Student: The target is a NIPSNAP family containing protein from Actinomycetes, possibly a single domain of it: MFTVQPGRREEFDRISRESTIPMMRRWGIDVLSYGPALNDEDGYVLLRAFASEEERVSVQERFYASEEWTENYEKPVTELIADYRTAVLPLDAAPRERLSR

The starting binder is a nanobody: EVQLVESGGGLVQPGGSLTLSCAASGFNARLYAMAWYRQAPGKKRELVAGIDNNDDTKYMDSVKGRFTISRDNAKNSVYLQMNSLRAEDTAVYYCATQKRLFFFVRNEESEFGLWGQGTLVTVSS

Structure prediction before any mutation:
């Protein structure tokens, strides 16, 4: 979950929808859901799924070290973020399939 | 200008305490894992403590229970509270930021891209 810089959430949503989410998917990241939080004007949520903890670490390391990310998106995206927190949850195959639709 | 500046080092007797501070400027340190490393004379630099963006912490075994890493996001700063100091804790202590957004602190020194100049801690009778 992200807290976006005040007044910058629409810009963050646009870059996510148009660029960073499609890019994550091209890199093999299963993005289940994303979007603005309803009860927090600066909140933004990104839900991703991985087959294992080892895969979660390795795929994300590869993505965030990539030239595509570092050359084009790291600075402009991180300048829009005030804070972020990550929760890692085990997920049954059935609920995961419903969320990925 | 992007930088990390350590402070709080000094001379202390065994059993004493010190608080090291690391002030970050030019970037939002909240988004990255931060760590304290130390290097004693003739030794390789080693990870002492780390804190990720979820505030999950990691410590080397010899400092667990004695050292506490924390951060203050309003001050864009990270701290190392060192209690029950021993002679073997004598070293130059460095603050560092991981190069990449990760969910946990990496052990590999090469994963850290920004380093401070260090602050000396001497534990001596």
């Amino acid at each position: 979950m992200f807290t976006v810089q005040p007044g910058r959430r629409e810009e963050f949503d646009r870059i996510s929808r148009e660029s960073t989410i499609p890019m994550m998917r091209r890199w093999g990241i299963d993005v289940l859901s994303y979007g603005p939080a309803l009860n927090d004007e600066d909140g933004y949520v990104l839900l991703r799924a991985f087959a294992s903890e080892e895969e979660r670490v390795s795929v994300q390391e590869r993505f965030y070290a990539s030239e595509e990310w570092t050359e084009n998106y790291e600075k402009p995206v991180t300048e829009l973020i005030a804070d972020y927190r990550t929760a890692v949850l085990p997920l049954d195959a059935a609920p995961r399939e419903r969320l990925s639709r | 200008e992007v930088q990390l500046v350590e402070s709080g080092g000094g001379l202390v007797q065994p059993g004493g305490s010190l608080t090291l501070s690391c002030a970050a400027s030019g970037f939002n340190a909240r988004l990255y894992a931060m760590a304290w490393y130390r290097q004693a004379p003739g030794k390789k630099r080693e990870l002492v403590a780390g804190i990720d963006n979820n505030d999950d912490t990691k410590y080397m075994d010899s400092v667990k229970g004695r050292f506490t890493i924390s951060r203050d996001n309003a001050k864009n700063s990270v701290y190392l509270q060192m209690n029950s100091l021993r002679a073997e804790d004598t070293a130059v202590y460095y603050c560092a930021t991981q190069k990449r957004l990760f969910f946990f602190v990496r052990n590999e020194e090469s994963e850290f891209g920004l380093w401070g100049q260090g602050t000396l801690v001497t534990v001596s009778s």

Where do they meet?

Tutor: The site combines target helices, bearing Arg56, Glu61, Tyr64 and Glu74, with a strand around Tyr84. The nanobody's CDR1 and CDR2 loops lie along the strand, while CDR3 mostly faces the helices. Numbering is sequential along each chain, without an antibody scheme. Every structure and outcome here is computed, and none is measured.

Student: Taking the start as our reference, what do binder mutations Asn53Phe and Asn54Glu do?

Tutor: The asparagines hydrogen-bond to the target backbone, at Tyr84 and Thr86 respectively. The mutant scores below the reference and cannot be placed reliably. Small polar side chains may suit this edge better, though either mutation could be responsible.

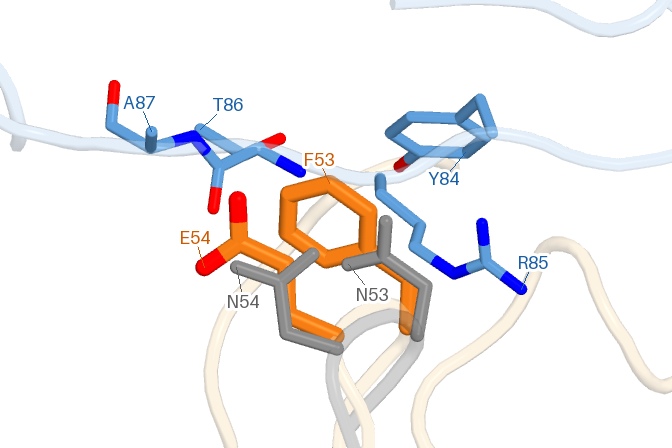
Asn53Phe and Asn54Glu overlaid near target Tyr84 to Ala87, with old side chains gray, new ones orange and target residues blue. Here and below, any dashes link polar atoms that lie close in one sampled model; the text counts only contacts that most of the models share.

Student: What about Leu31Trp?

Tutor: Leu31 nestles among target Thr78, Ile81, Asp83 and Tyr84. Predicted affinity decreases, and no dependable pose emerges. Tryptophan is probably too bulky for that space.

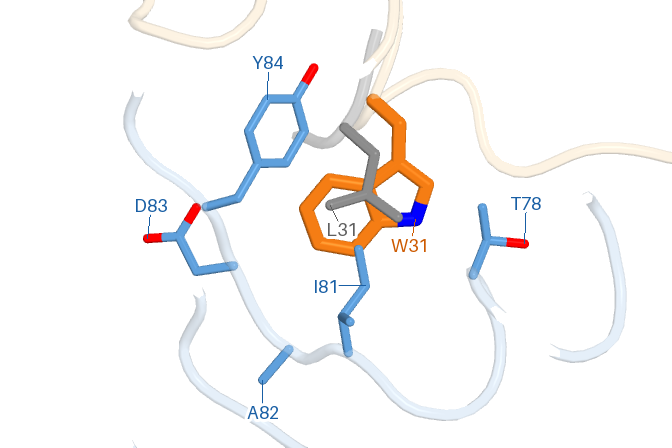
Leu31Trp among target Thr78, Ile81, Asp83 and Tyr84.

Student: And Asn53Tyr with Arg100Val?

Tutor: Asn53 bonds to target Tyr84, while Arg100 bonds to the backbone of target Tyr64 and touches Ala65. This is a predicted loss. The binder's placement is uncertain, but giving up those backbone bonds may contribute.

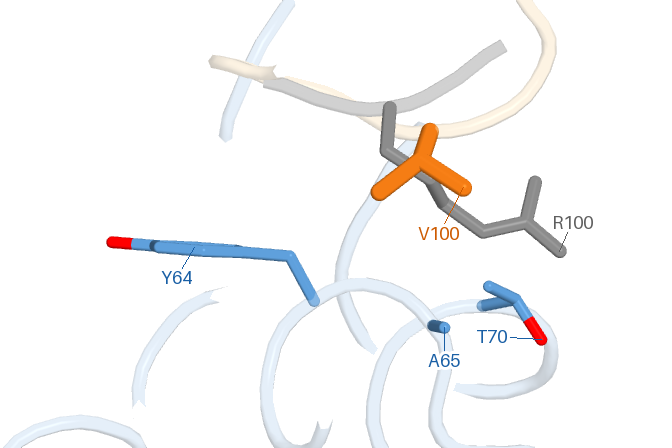
Arg100Val beside target Tyr64, Ala65 and Thr70.

Student: How does Asn53His with Leu101Phe fare?

Tutor: Both original residues rest against target Tyr84. The modelled interface improves, and this becomes the reference. His53 spans target Tyr84 to Thr86, hydrogen-bonding to the latter, and Phe101 reaches target Tyr64, Trp69, Thr78 and Tyr84. Binder Asp55 also gains a salt bridge to target Arg85. Phenylalanine plausibly fills an aromatic pocket better than leucine, although the mutations' contributions cannot be separated.

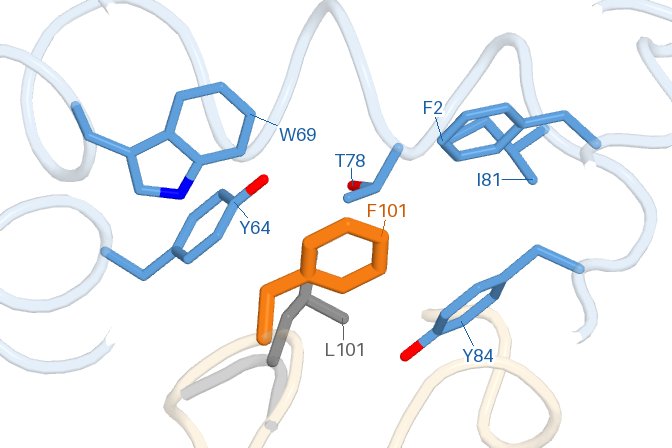
Leu101Phe among target Tyr64, Trp69, Thr78 and Tyr84.

Student: What happens with Asn54Thr and Phe103Asp?

Tutor: In this reference, Asn54 bonds to target Arg85 and Thr86, and Phe103 has no consistent partner. Predicted affinity increases, so both mutations carry forward. Thr54 leans on target Arg85, while Asp103 forms a salt bridge with target Arg56 and a hydrogen bond with Thr86. Exchanging an idle ring for a complementary charge seems the likelier explanation.

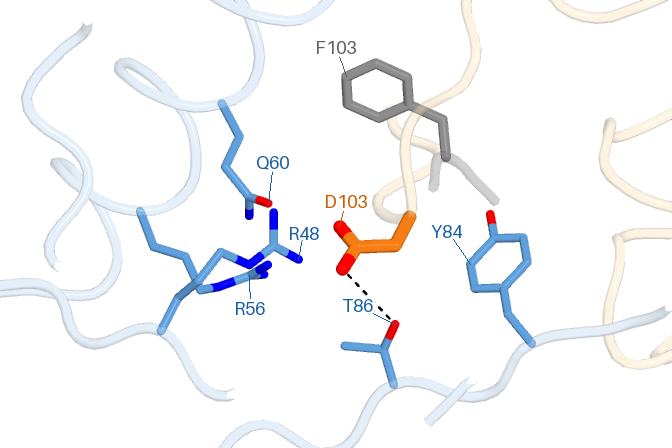
Phe103Asp overlaid near target Arg56, Gln60 and Thr86.

Student: And Tyr32Trp alone?

Tutor: Tyr32 hydrogen-bonds to target Glu74. The mutant scores far below the reference, with no trustworthy pose. The larger ring, lacking tyrosine's hydroxyl, may be unable to fit and make that bond.

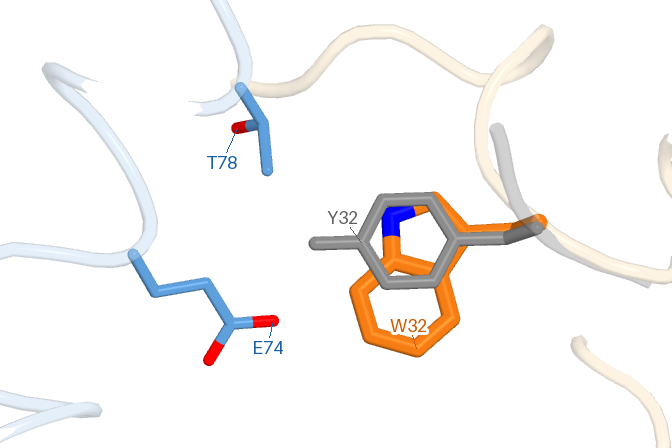
Tyr32Trp overlaid near target Glu74 and Thr78.

Student: What does Arg100Tyr do?

Tutor: Arg100 now touches only target Ala65. The result is a predicted gain and a new reference. Tyr100 lies against target Tyr64, Ala65 and Thr70, suggesting that a flat ring covers this helical surface better than flexible arginine.

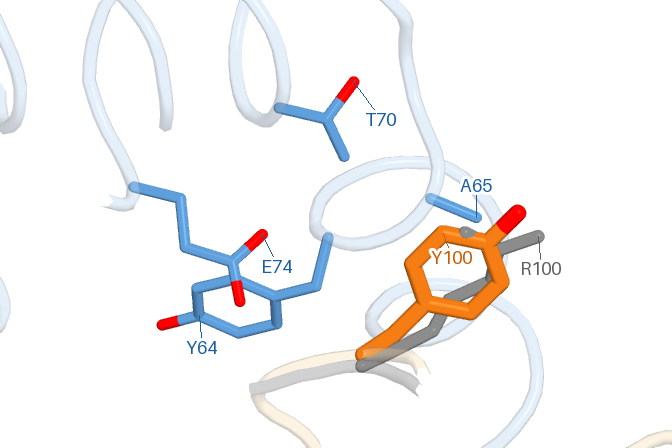
Arg100Tyr beside target Tyr64, Ala65 and Thr70.

Student: How about Asp103Glu with Phe104Arg?

Tutor: Asp103 engages target Arg56, Gln60 and Thr86, and Phe104 covers target Val57, Gln60 and Glu61. The modelled interface deteriorates sharply. The binder adopts a different pose, with Glu103 pairing with target Arg85 and Arg104 touching target Asp83. The longer acid, the missing ring or both may undermine the original fit.

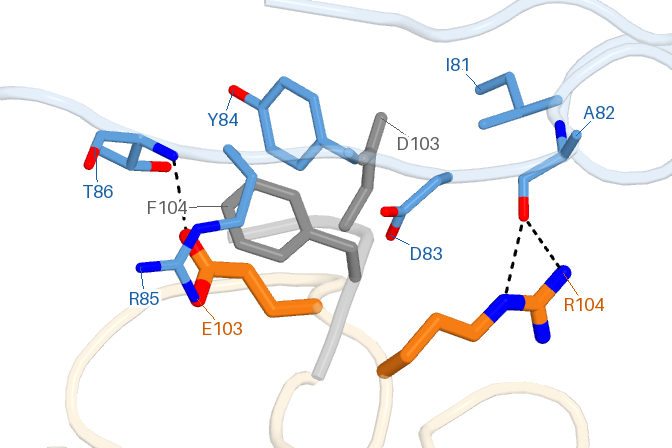
Asp103Glu and Phe104Arg overlaid near target Asp83 to Thr86.

Student: And Leu31Gly with Phe102Ile?

Tutor: Leu31 occupies its niche by target Ile81. Phe102 contacts target Gln60, Glu61 and Tyr64, and its backbone bonds to Tyr84. The predicted loss is large, leaving no convincing pose. Both mutations remove hydrophobic bulk, which probably matters.

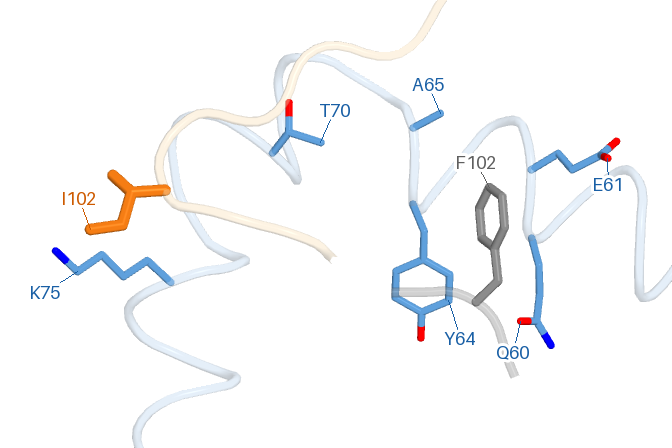
Phe102Ile overlaid near target Gln60, Glu61 and Tyr64.

Student: What comes of Asn28Leu with Tyr100Gly?

Tutor: Asn28 bonds to the backbone of target Ile81, and Tyr100 covers target Tyr64, Ala65 and Thr70. Predicted affinity decreases steeply, and the pose is unresolved. Leucine's side chain cannot hydrogen-bond and glycine offers no ring, so either could contribute.

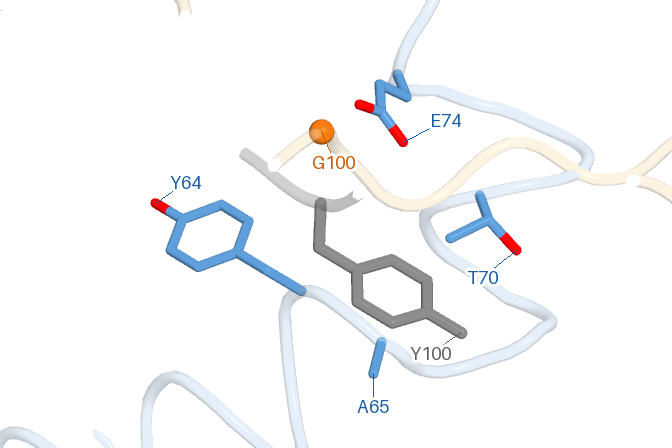
Tyr100Gly overlaid near target Tyr64, Ala65 and Thr70.

Student: What about Thr54Asn with Asn107Tyr?

Tutor: Neither old residue keeps a stable target contact here. The mutant scores above the reference and replaces it. The restored Asn54 bonds through its backbone to target Arg85, and also to the backbone of Thr86. Binder His53 regains its own bond to target Thr86. Tyr107 finds no lasting partner, so the contacts point to position 54 without isolating it.

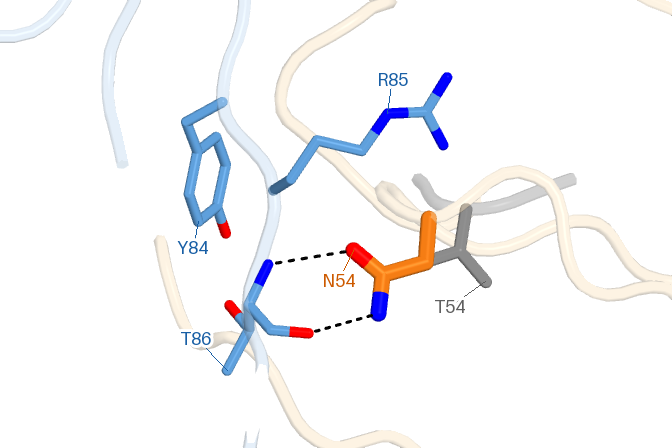
Thr54Asn beside target Tyr84, Arg85 and Thr86.

Student: And Arg30Tyr with Asp103Gly?

Tutor: Arg30 forms a salt bridge with target Asp83, as Asp103 does with target Arg56. The modelled interface deteriorates. Tyr30 bonds to the backbone of target Ala82, and Gly103 only grazes target Tyr84. The new contacts apparently cannot make up for the lost charge pairs.

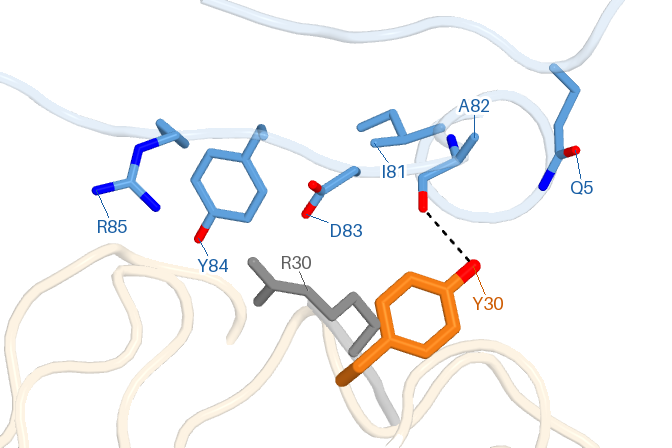
Arg30Tyr beside target Ala82, Asp83 and Arg85.

Student: How does Tyr32His with Phe101Leu compare?

Tutor: Tyr32 bonds to target Glu74, as does the backbone of Phe101, whose ring fills the aromatic pocket. This scores far below the reference. The pose shifts, and His32 keeps the bond, but Leu101 merely brushes target Gln60, Tyr64, Glu74 and Thr78. An underfilled pocket is the likelier cause.

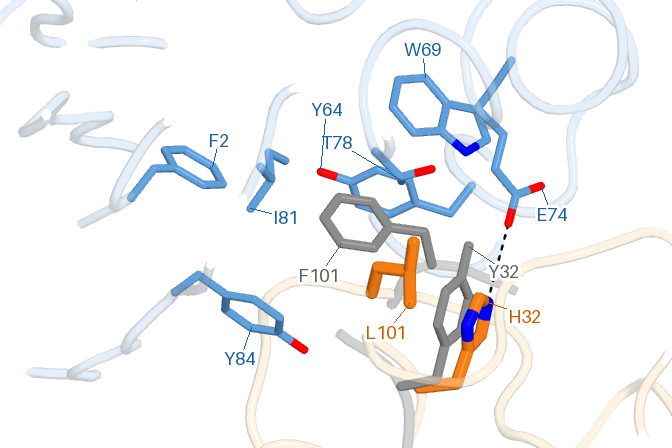
Tyr32His and Phe101Leu near target Tyr64, Trp69, Glu74 and Tyr84.

Student: What happens with Tyr100Gly and Phe102Ser?

Tutor: Both rings touch target Tyr64, with Phe102 also covering target Val57, Gln60 and Glu61. There is a large predicted loss. Gly100 hardly reaches target Glu74 and Ser102 skims target Tyr64, presumably leaving the helices poorly covered.

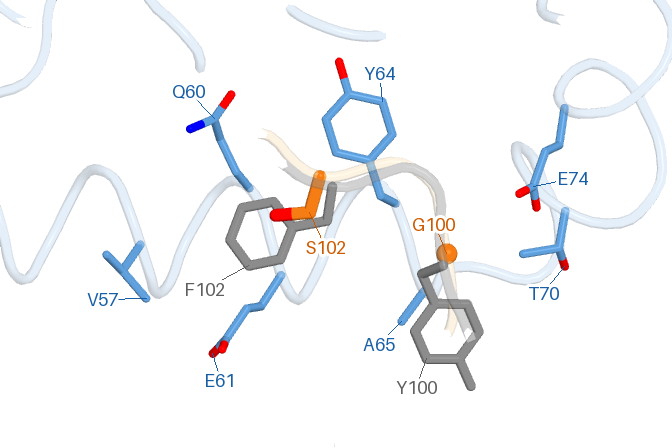
Tyr100Gly and Phe102Ser near target Glu61, Tyr64 and Thr70.

Student: And Phe102Ser by itself?

Tutor: That removes the same ring from target Val57, Gln60, Glu61 and Tyr64. Predicted affinity decreases, though less than for the pair. Ser102 makes only glancing contact with target Tyr64 and Tyr84, and binder Phe101 loses touch with target Trp69. The comparison suggests that the rings at 100 and 102 each contribute.

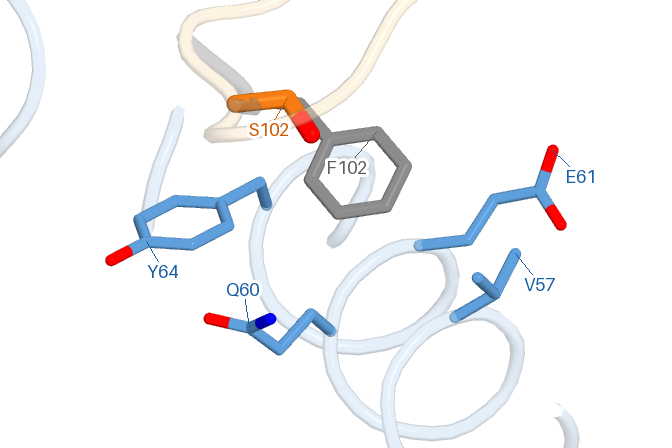
Phe102Ser beside target Val57, Gln60, Glu61 and Tyr64.

Student: What about His53Asp with Asp55Tyr?

Tutor: His53 spans target Tyr84 to Thr86, and Asp55 pairs with target Arg85. The mutant scores below the reference. Asp53 contacts only target Tyr84, with a hydrogen bond, while Tyr55 rests on target Arg85 without a salt bridge. Narrower strand contact and the lost charge pair may both count.

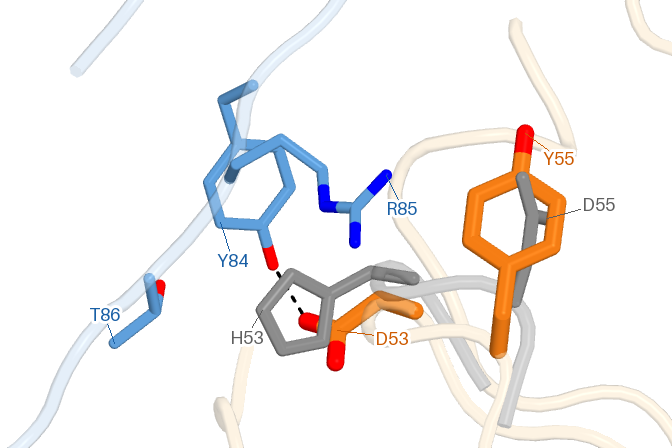
His53Asp and Asp55Tyr beside target Tyr84, Arg85 and Thr86.

Student: How do Phe101Ile and Arg106Lys fare?

Tutor: Phe101 sits in the aromatic pocket, and Arg106 forms a salt bridge with target Glu61. They bring a predicted loss. Ile101 retains only target Tyr64 and Trp69, and Lys106 has no steady partner. Preserving hydrophobicity and charge seems insufficient when shape and reach change.

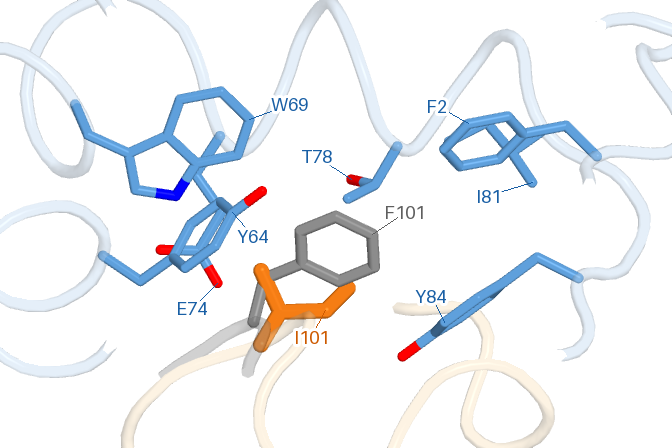
Phe101Ile among target Tyr64, Trp69, Thr78 and Tyr84.

Student: And Phe102Ser with Asp103Pro?

Tutor: Phe102 covers the helix around target Glu61, while Asp103 engages target Arg56, Tyr84 and Thr86. The modelled interface deteriorates greatly. Ser102 scarcely meets target Tyr64, where Pro103 now rests. Since Phe102Ser alone costs less, proline probably adds harm by removing the salt bridge or constraining the loop.

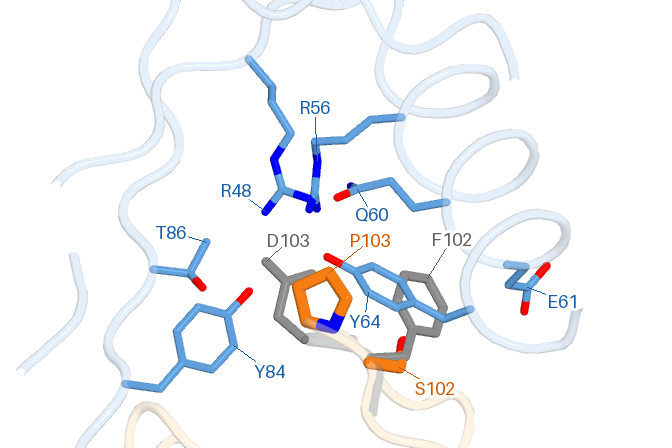
Phe102Ser and Asp103Pro near target Arg56, Tyr64 and Thr86.

Student: Which design ranks highest overall?

Tutor: The one carrying Asn53His, Arg100Tyr, Leu101Phe, Phe103Asp and Asn107Tyr scores far above the start, with a confidently predicted interface: EVQLVESGGGLVQPGGSLTLSCAASGFNARLYAMAWYRQAPGKKRELVAGIDHNDDTKYMDSVKGRFTISRDNAKNSVYLQMNSLRAEDTAVYYCATQKYFFDFVRYEESEFGLWGQGTLVTVSS

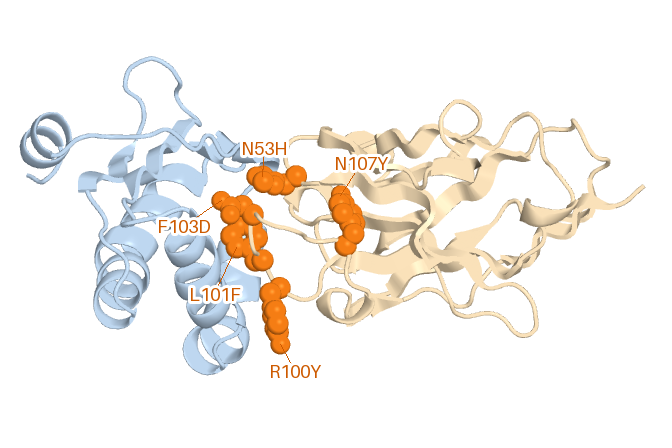
The final complex, with the target pale blue, the binder pale orange and side chains that differ from the start as orange spheres.

Student: So what does this target want from a binder?

Tutor: The predictions favor aromatic rings in CDR3: Phe101 in the pocket lined by target Tyr64, Trp69 and Tyr84, flanked by Tyr100 and Phe102 on the helices. Around them they favor complementary charges, with binder Asp103, Arg106, Arg30 and Asp55 facing target Arg56, Glu61, Asp83 and Arg85 respectively, although that evidence comes from paired mutations. Along the strand, they favor hydrogen bonds from binder Asn28, His53 and Asn54 and a medium-sized hydrophobic Leu31, with Tyr32 nearby reaching target Glu74.

They disfavor tryptophan at binder positions 31 and 32, smaller side chains in place of the rings at 100 to 102, and combinations that break the salt bridges, even when the substitutions look conservative.